# Redesigning a nanobody's contacts with an Imm10-family immunity protein

The target is Immunity protein 10 of a polymorphic toxin system from Nesterenkonia; immunity proteins of this kind protect a bacterium from a partner toxin. The binder is a nanobody. Both chains are numbered sequentially from the first residue shown.

Target: MEALFSRHYVEWGDYEEVDDEVSRFFVVMGNFDCHGLQYRVEETQDEVAVAVITGTREGVNECTEEAVLGAIDVELENPVGVRDVVDLSQRL

Starting nanobody: QVQLVESGGGLAKPGGSLRLSCVATGTISRFNDMGWYRQAPGKDRELVAEILYDGGANYADSVKGRFTISRDDAKNAVYLQMSDLKSEDTAVYYCNIWKNGSGDSNTLGHSYWGQGTRVTVSS

Structure prediction before any mutation:
């Protein structure tokens, strides 16, 4: 895992199930040379709660103000199934 | 597997102090974020303080200037120094560790929670 700095939550707009164990969450973020993504996840019987985190990569001194569509694959213990998918950052 | 053990809770008078400790057993990464949450009866769990793997700390507005979070990675420990306690601080306090995920293979995100330690502040 790569260290990220100046980390903060970014609201994800949509997600898709890639397979039974992985769902992909989409965010607007800064350019990939400068910025990366991390996630936090909690699963209950009723919900899959995901928070997406963005931050600046180590050793990057200057970044353009470019916005891009990024994605992060979130590994789950169980398939999403009938559970609600919610933004965990609203609870943190 | 990671297990968290909280200690240091108890009864305090308004204006008093307590120091909560949380020690993790098992292996934790240097990329974990650590925190303290609390839950009062009939209310949702709320963040009290967190300390990020880069050393940054965030506090709930209600505790800023009164509580201080710190971590000792050599001991796998996180601490919450609580000062100037108020009745509103009465709650069960939970230690947590976020193992953040990155989307790379073999980097599974996970949360670990302790069983909680009760803090009661009463006149």
């Amino acid at each position: 895992m790569e260290a990220l700095f100046s980390r903060h939550y970014v609201e994800w707009g949509d997600y898709e199930e890639v397979d039974d164990e992985v769902s992909r969450f989409f965010v607007v973020m800064g350019n990939f040379d400068c910025h990366g993504l991390q996630y936090r996840v909690e699963e209950t019987q009723d919900e899959v709660a995901v928070a997406v985190i963005t931050g600046t990569r180590e050793g990057v001194n200057e970044c353009t103000e470019e916005a891009v569509l990024g994605a992060i694959d979130v590994e789950l213990e169980n398939p999403v199934g009938v559970r609600d998918v919610v933004d965990l950052s609203q609870r943190l | 597997q990671v297990q968290l053990v909280e200690s240091g809770g108890g009864l305090a008078k308004p204006g008093g102090s307590l120091r909560l400790s949380c020690v993790a057993t098992g292996t934790i990464s240097r990329f974990n974020d650590m925190g303290w949450y609390r839950q009062a009866p009939g209310k949702d769990r709320e963040l009290v303080a967190e300390i990020l793997y880069d050393g940054g700390a965030n506090y709930a507005d209600s505790v800023k200037g009164r509580f201080t979070i710190s971590r000792d990675d050599a001991k796998n420990a996180v601490y919450l120094q609580m000062s100037d306690l108020k009745s509103e601080d009465t709650a069960v306090y939970y230690c947590n560790i976020w193992k953040n995920g990155s989307g790379d293979s073999n980097t599974l995100g996970h949360s670990y929670w302790g069983q909680g330690t009760r803090v009661t502040v009463s006149s």

The starting design sits across the target's N-terminal loop (M1 to R7) and the strand residues L37 to E42. From CDR1, F31 rests on M1 and A3 while D33 forms salt bridges with R7 and R40. In CDR2, E50 also pairs with R40, and Y53 lies against A3 and R7, with hydrogen bonds to the L4 backbone and to Q38. CDR3 covers the strand: W98 sits among R40, E42, L88 and L92, N100 meets Q38 and R40, and the backbones of G101 and G109 both hydrogen-bond to Y39. Framework residues add contacts at the edge, including R45 with E42.

No one has tested any of this in the lab: the complexes are modelled, and each effect is called from a structure prediction model's own score for the interface. Each round changes the working design, meaning the best one so far.

Round 1. Two swaps arrive together, D33Y in CDR1 and L108H in CDR3. D33 holds the salt bridges to the target's R7 and R40; L108 lies against E75. With both in place, predicted affinity is lower, and the starting design remains the working design. The model settles on no trustworthy placement for either new side chain. Tyrosine cannot replace the negative charge facing two arginines, which probably hurts, but the pair cannot be separated here.

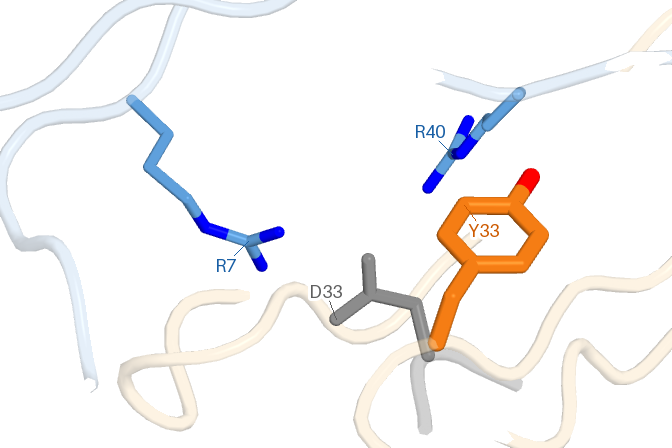
Close-up of D33Y by the target's R7 and R40 (blue), with the old side chain in gray and the new one in orange, laid onto the earlier design's pose. Only one of the repeated predictions is pictured each time, with dashes for its possible hydrogen bonds; the text goes by what most predictions agree on, which may be fewer bonds.

Round 2. The swap is Y53R, in CDR2. Y53 touches A3 and R7 and hydrogen-bonds to Q38 and to the backbone of L4. The variant is a far poorer predicted binder, so it is dropped. No reliable pose emerges for R53. Arginine gives up the tyrosine ring and brings a positive charge towards the target's R7, a likely mismatch.

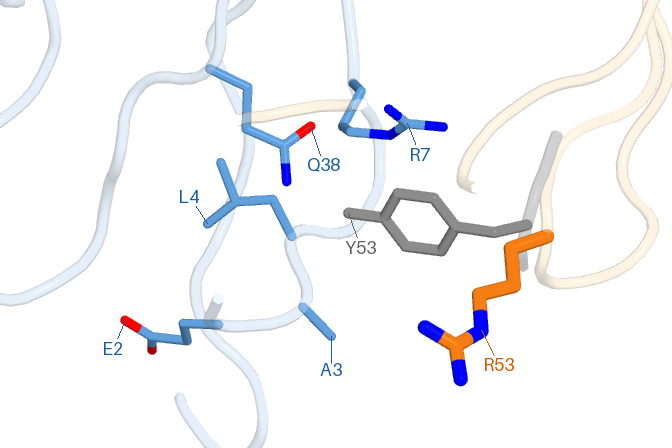
Close-up of Y53R, laid onto the earlier design's pose, with the target's E2, A3, L4, R7 and Q38.

Round 3. F31K replaces a CDR1 aromatic that rests on the target's M1 and A3. By the model, the nanobody becomes less likely to bind, and F31 stays. K31 has no contacts that can be read with confidence. A charged lysine is probably a poor substitute for a ring against two nonpolar side chains.

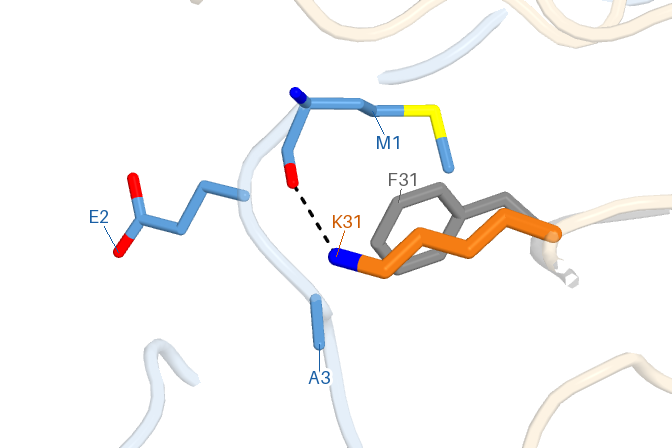
Close-up of F31K with the target's M1, E2 and A3.

Round 4. Two CDR3 swaps come together: G103A and H110R. G103 only grazes Y39, I72 and D73, and H110 makes just slight contact with E77. The pair gives a better predicted binder, and both swaps carry forward. A103 now touches I72 and shares a backbone hydrogen bond with L37, while R110 forms a salt bridge with E77. Nearby, D104 pairs with R57, though it also comes close to the like-charged E2. The new opposite-charge pairing at E77 is a plausible contributor, but the gain belongs to the two swaps jointly.

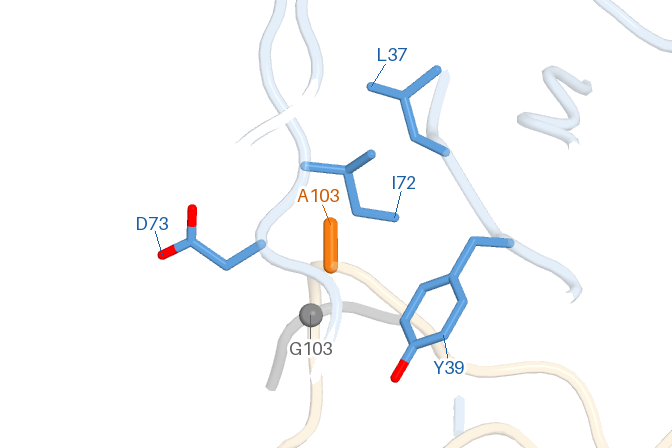
Close-up of G103A with the target's L37, Y39, I72 and D73.

Round 5. N100S shortens a CDR3 side chain that lies on Q38 and hydrogen-bonds to R40. Predicted affinity drops sharply, and the working design keeps N100. The model offers no dependable pose for S100. Serine is polar too, but smaller, so lost reach over the strand may be part of the problem.

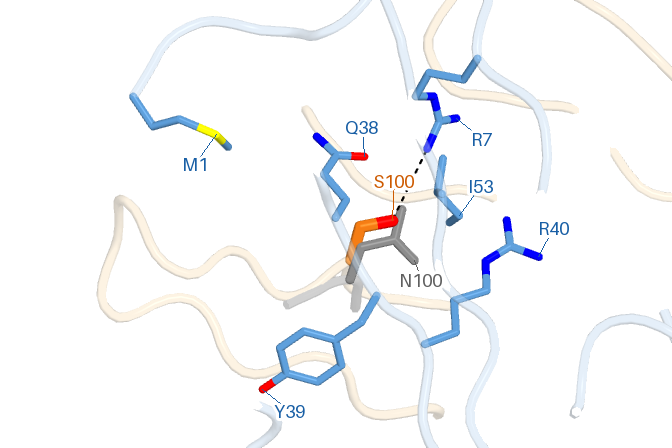
Close-up of N100S with the target's M1, R7, Q38, Y39, R40 and I53.

Round 6. A103P returns to the residue that touches I72 and shares a backbone hydrogen bond with L37. This time predicted affinity is essentially unchanged, and A103 is kept. P103 lies against Y39 and I72 but loses the bond to L37, D104 loses its salt bridge with R57, and T107 picks up contact with M1. The new nonpolar contact may offset what is lost.

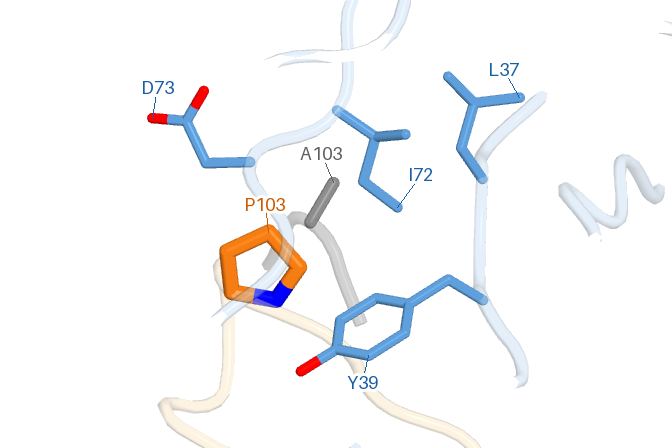
Close-up of A103P with the target's L37, Y39, I72 and D73.

Round 7. D33Q tests the CDR1 aspartate alone, exchanging the partner of R7 and R40 for a neutral, polar side chain. The result is a much poorer predicted binder, and D33 remains. Q33 cannot be placed with confidence. Glutamine can still hydrogen-bond, so the missing negative charge is the likeliest cause.

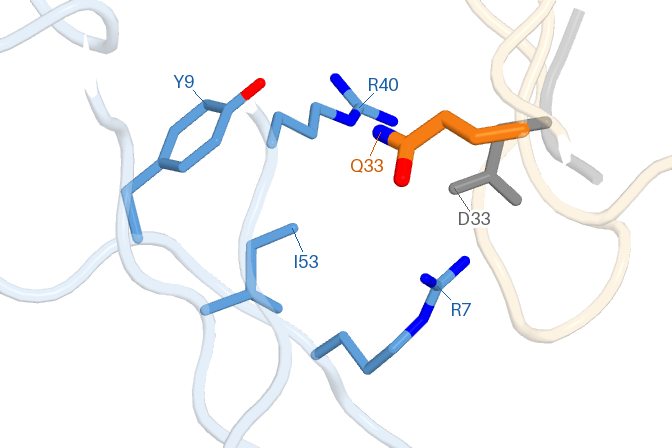
Close-up of D33Q, laid onto the earlier design's pose, with the target's R7, Y9, R40 and I53.

Round 8. F31W trades one CDR1 aromatic for a larger one where F31 meets M1 and A3. The model sees no real difference in how likely the nanobody is to bind, so F31 stays. W31 still rests on A3 but no longer on M1. Keeping an aromatic, nonpolar side chain here is probably what preserves the prediction.

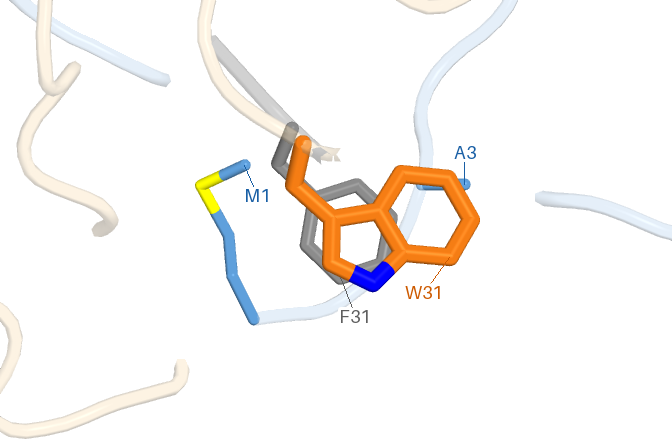
Close-up of F31W with the target's M1 and A3.

Round 9. W98R alters the large CDR3 aromatic that sits among R40, E42, L88 and L92. Predicted affinity is far lower, and W98 is retained. The contacts of R98 cannot be trusted. Arginine could in principle attract E42, but it also puts a positive charge near R40 and sacrifices the broad nonpolar surface facing the leucines, which is the likelier explanation.

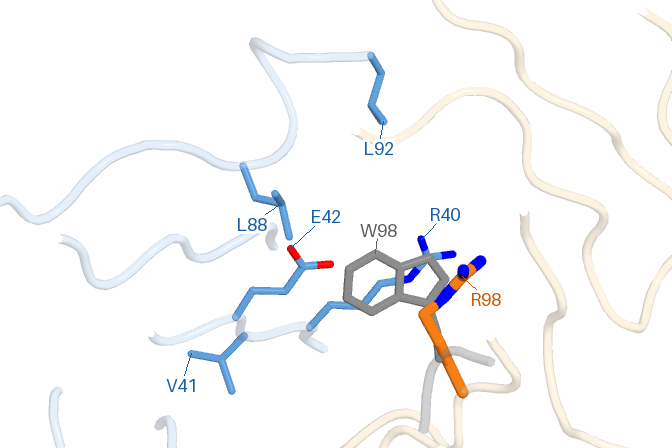
Close-up of W98R with the target's R40, V41, E42, L88 and L92.

Round 10. N100D keeps nearly the same size at the CDR3 position touching Q38 and R40, but adds a negative charge. By the model, binding becomes far less likely, and N100 stays in the working design. D100 has no confident placement. A negative charge near R40 might look attractive on paper, so the contacts do not explain the loss.

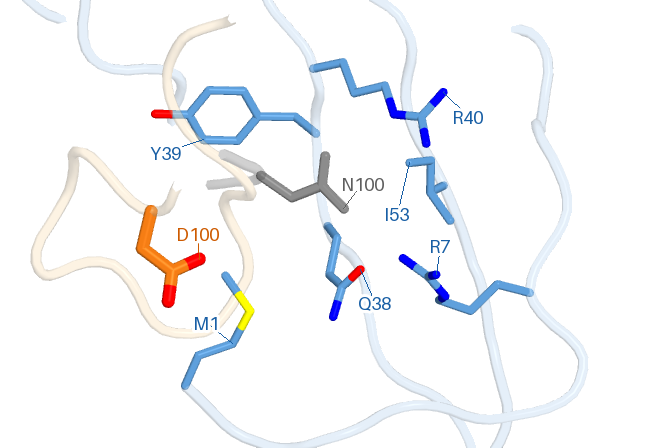
Close-up of N100D, laid onto the earlier design's pose, with the target's M1, R7, Q38, Y39, R40 and I53.

Round 11. G101S adds a small side chain to a CDR3 glycine whose backbone hydrogen-bonds with the backbone of Y39. It makes a far poorer predicted binder, and the glycine is kept. No clear pose is found for S101. Even a small added side chain may be too much bulk this close to the strand.

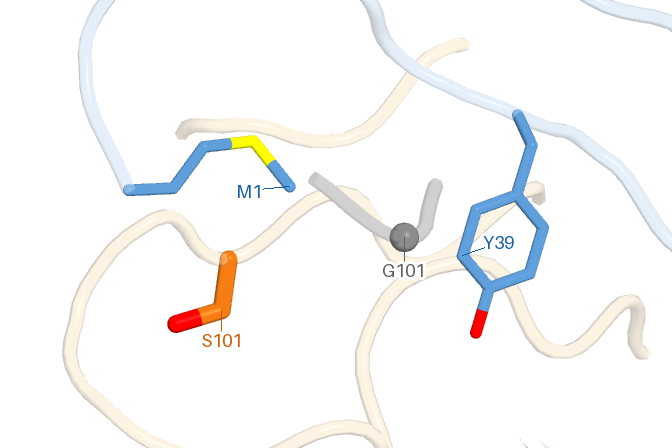
Close-up of G101S, laid onto the earlier design's pose, with the target's M1 and Y39.

Round 12. L108P changes, on its own, the CDR3 residue that lies against E75. Predicted affinity is higher, and P108 joins the working design. The listed contact is the same as before, with P108 still against E75, so the contacts do not account for the improvement.

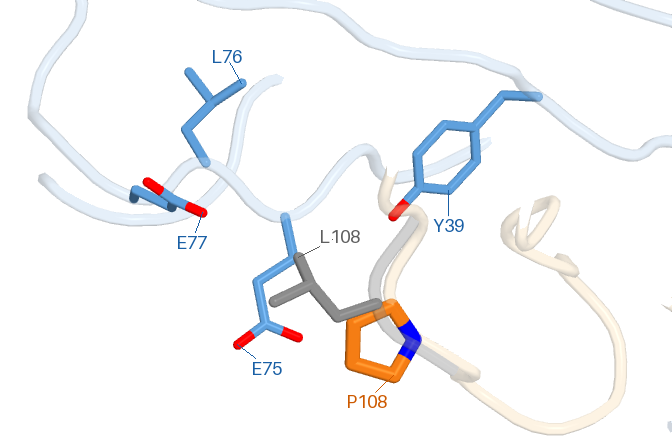
Close-up of L108P with the target's Y39, E75, L76 and E77.

Round 13. Y53V puts a small nonpolar side chain where Y53 touches A3 and R7 and hydrogen-bonds to Q38 and the L4 backbone. The variant is much less likely to bind, by the model, and Y53 stays. V53 lacks a reliable pose. Valine has neither the ring nor the hydroxyl, so it cannot replace the side chain's hydrogen bonds.

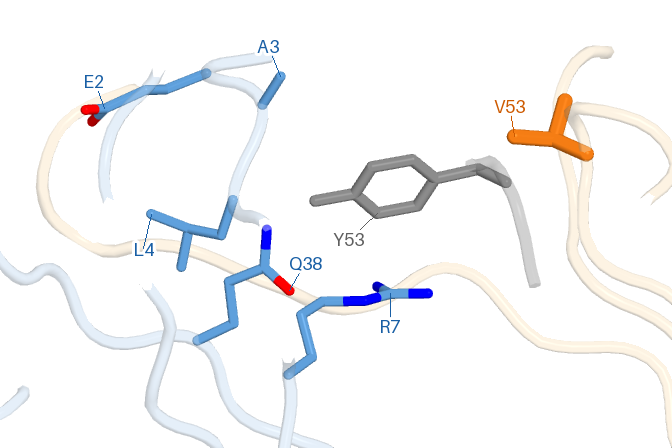
Close-up of Y53V with the target's E2, A3, L4, R7 and Q38.

Round 14. Y53E is paired with G109A. Y53 has the contacts just described, and G109 offers a backbone hydrogen bond to Y39. Together they send predicted affinity down steeply, and neither is adopted. E53 only brushes R7, and F31 loses M1. A109 keeps the bond to Y39 and adds contact with it, while N100 gains a hydrogen bond to Q38. The loss of tyrosine's contacts probably dominates, although G109A is never tested alone.

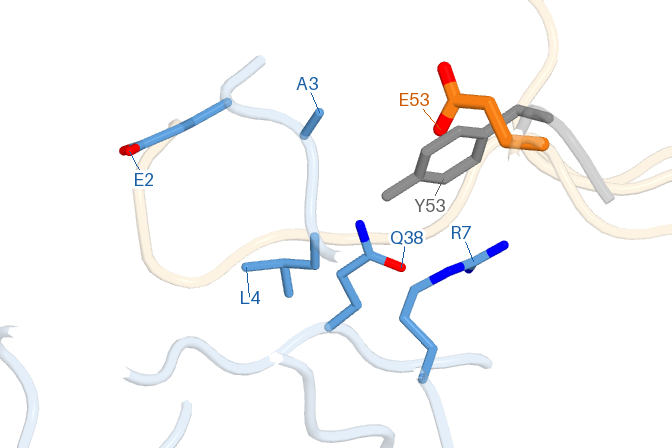
Close-up of Y53E with the target's E2, A3, L4, R7 and Q38.

Round 15. Y53F is the gentlest swap at this position: it keeps the ring that touches A3 and R7 and removes only the hydroxyl. Even so, the result is a far poorer predicted binder, and Y53 remains. F53 still rests on A3 and R7, and N100 gains a hydrogen bond to Q38, but the bonds from residue 53 to Q38 and the L4 backbone are gone. That points to the hydroxyl as essential in the model.

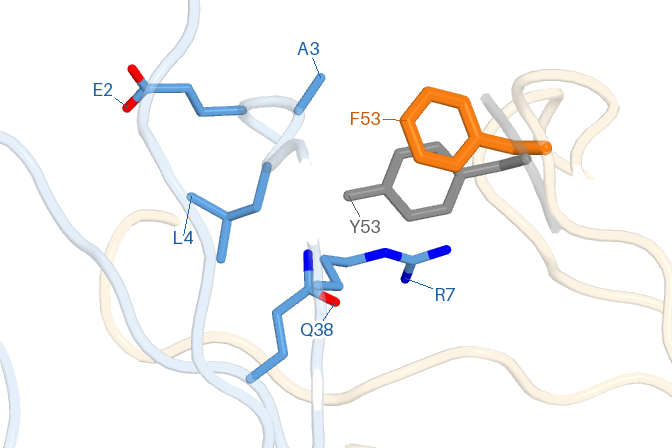
Close-up of Y53F with the target's E2, A3, L4, R7 and Q38.

Round 16. S102D adds a negative charge to a CDR3 residue that touches M1. Predicted affinity holds level, and S102 is kept. D102 still touches M1 and gains no new partner, so the charge seems to find nothing useful to pair with.

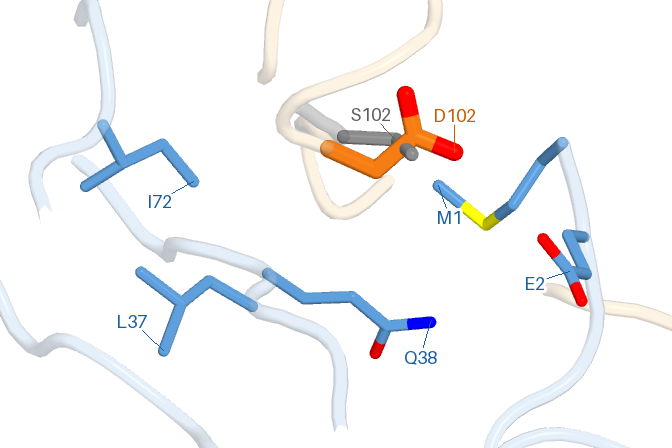
Close-up of S102D with the target's M1, E2, L37, Q38 and I72.

Round 17. N100I puts a branched, nonpolar side chain where N100 lies on Q38 and hydrogen-bonds to R40. The nanobody becomes a far better predicted binder, and I100 enters the working design. I100 touches M1 as well as Q38, D33 now also lies against R40, and Y53 against Q38. The A103 bond to L37 and the D104 salt bridge to R57 disappear. Nonpolar bulk beside M1 probably outweighs the lost polar contacts.

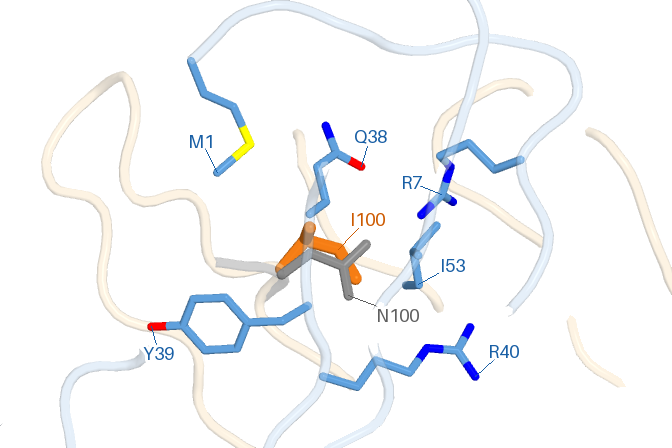
Close-up of N100I with the target's M1, R7, Q38, Y39, R40 and I53.

The best design overall is therefore the one from round 17. It carries N100I, G103A, L108P and H110R, its modelled interface is confident, and it is a far better predicted binder than the starting nanobody.

Final nanobody: QVQLVESGGGLAKPGGSLRLSCVATGTISRFNDMGWYRQAPGKDRELVAEILYDGGANYADSVKGRFTISRDDAKNAVYLQMSDLKSEDTAVYYCNIWKIGSADSNTPGRSYWGQGTRVTVSS

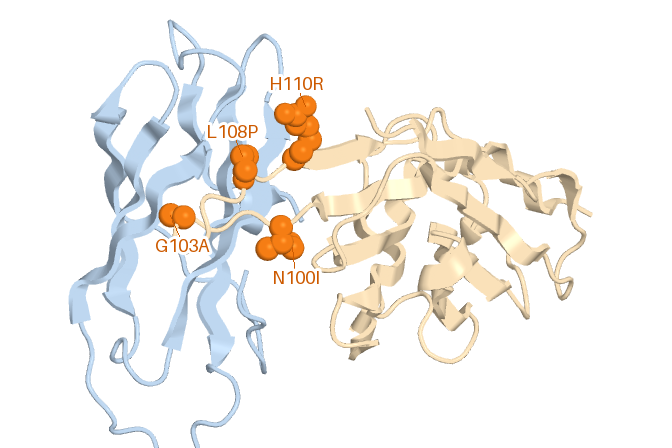
The whole final complex, with the target in pale blue, the binder in pale orange and the side chains that differ from the start as orange spheres.

What does this target want from a binder? The predictions favor a negative charge at position 33, facing the target's R7 and R40; neutral glutamine fails there, and tyrosine fails alongside L108H. They favor tyrosine itself at 53, since the ring without its hydroxyl is not enough. Position 31 wants an aromatic against the N-terminal loop, either phenylalanine or tryptophan, and not lysine. Position 98 needs its large aromatic near L88, and arginine should be avoided.

In CDR3, position 100 favors nonpolar bulk over M1 and Q38; serine, aspartate and the original asparagine all do worse. Glycine at 101 is best left alone, with its backbone bonded to Y39. Proline suits 108, for reasons the contacts leave open. Arginine at 110 has a sensible partner in E77, but its benefit was only seen together with G103A. Positions 102 and 103 tolerate the single swaps tried, so they look like places for variation rather than anchors. The D104 salt bridge with R57 also seems dispensable, as it vanishes once without cost and once alongside a large predicted gain.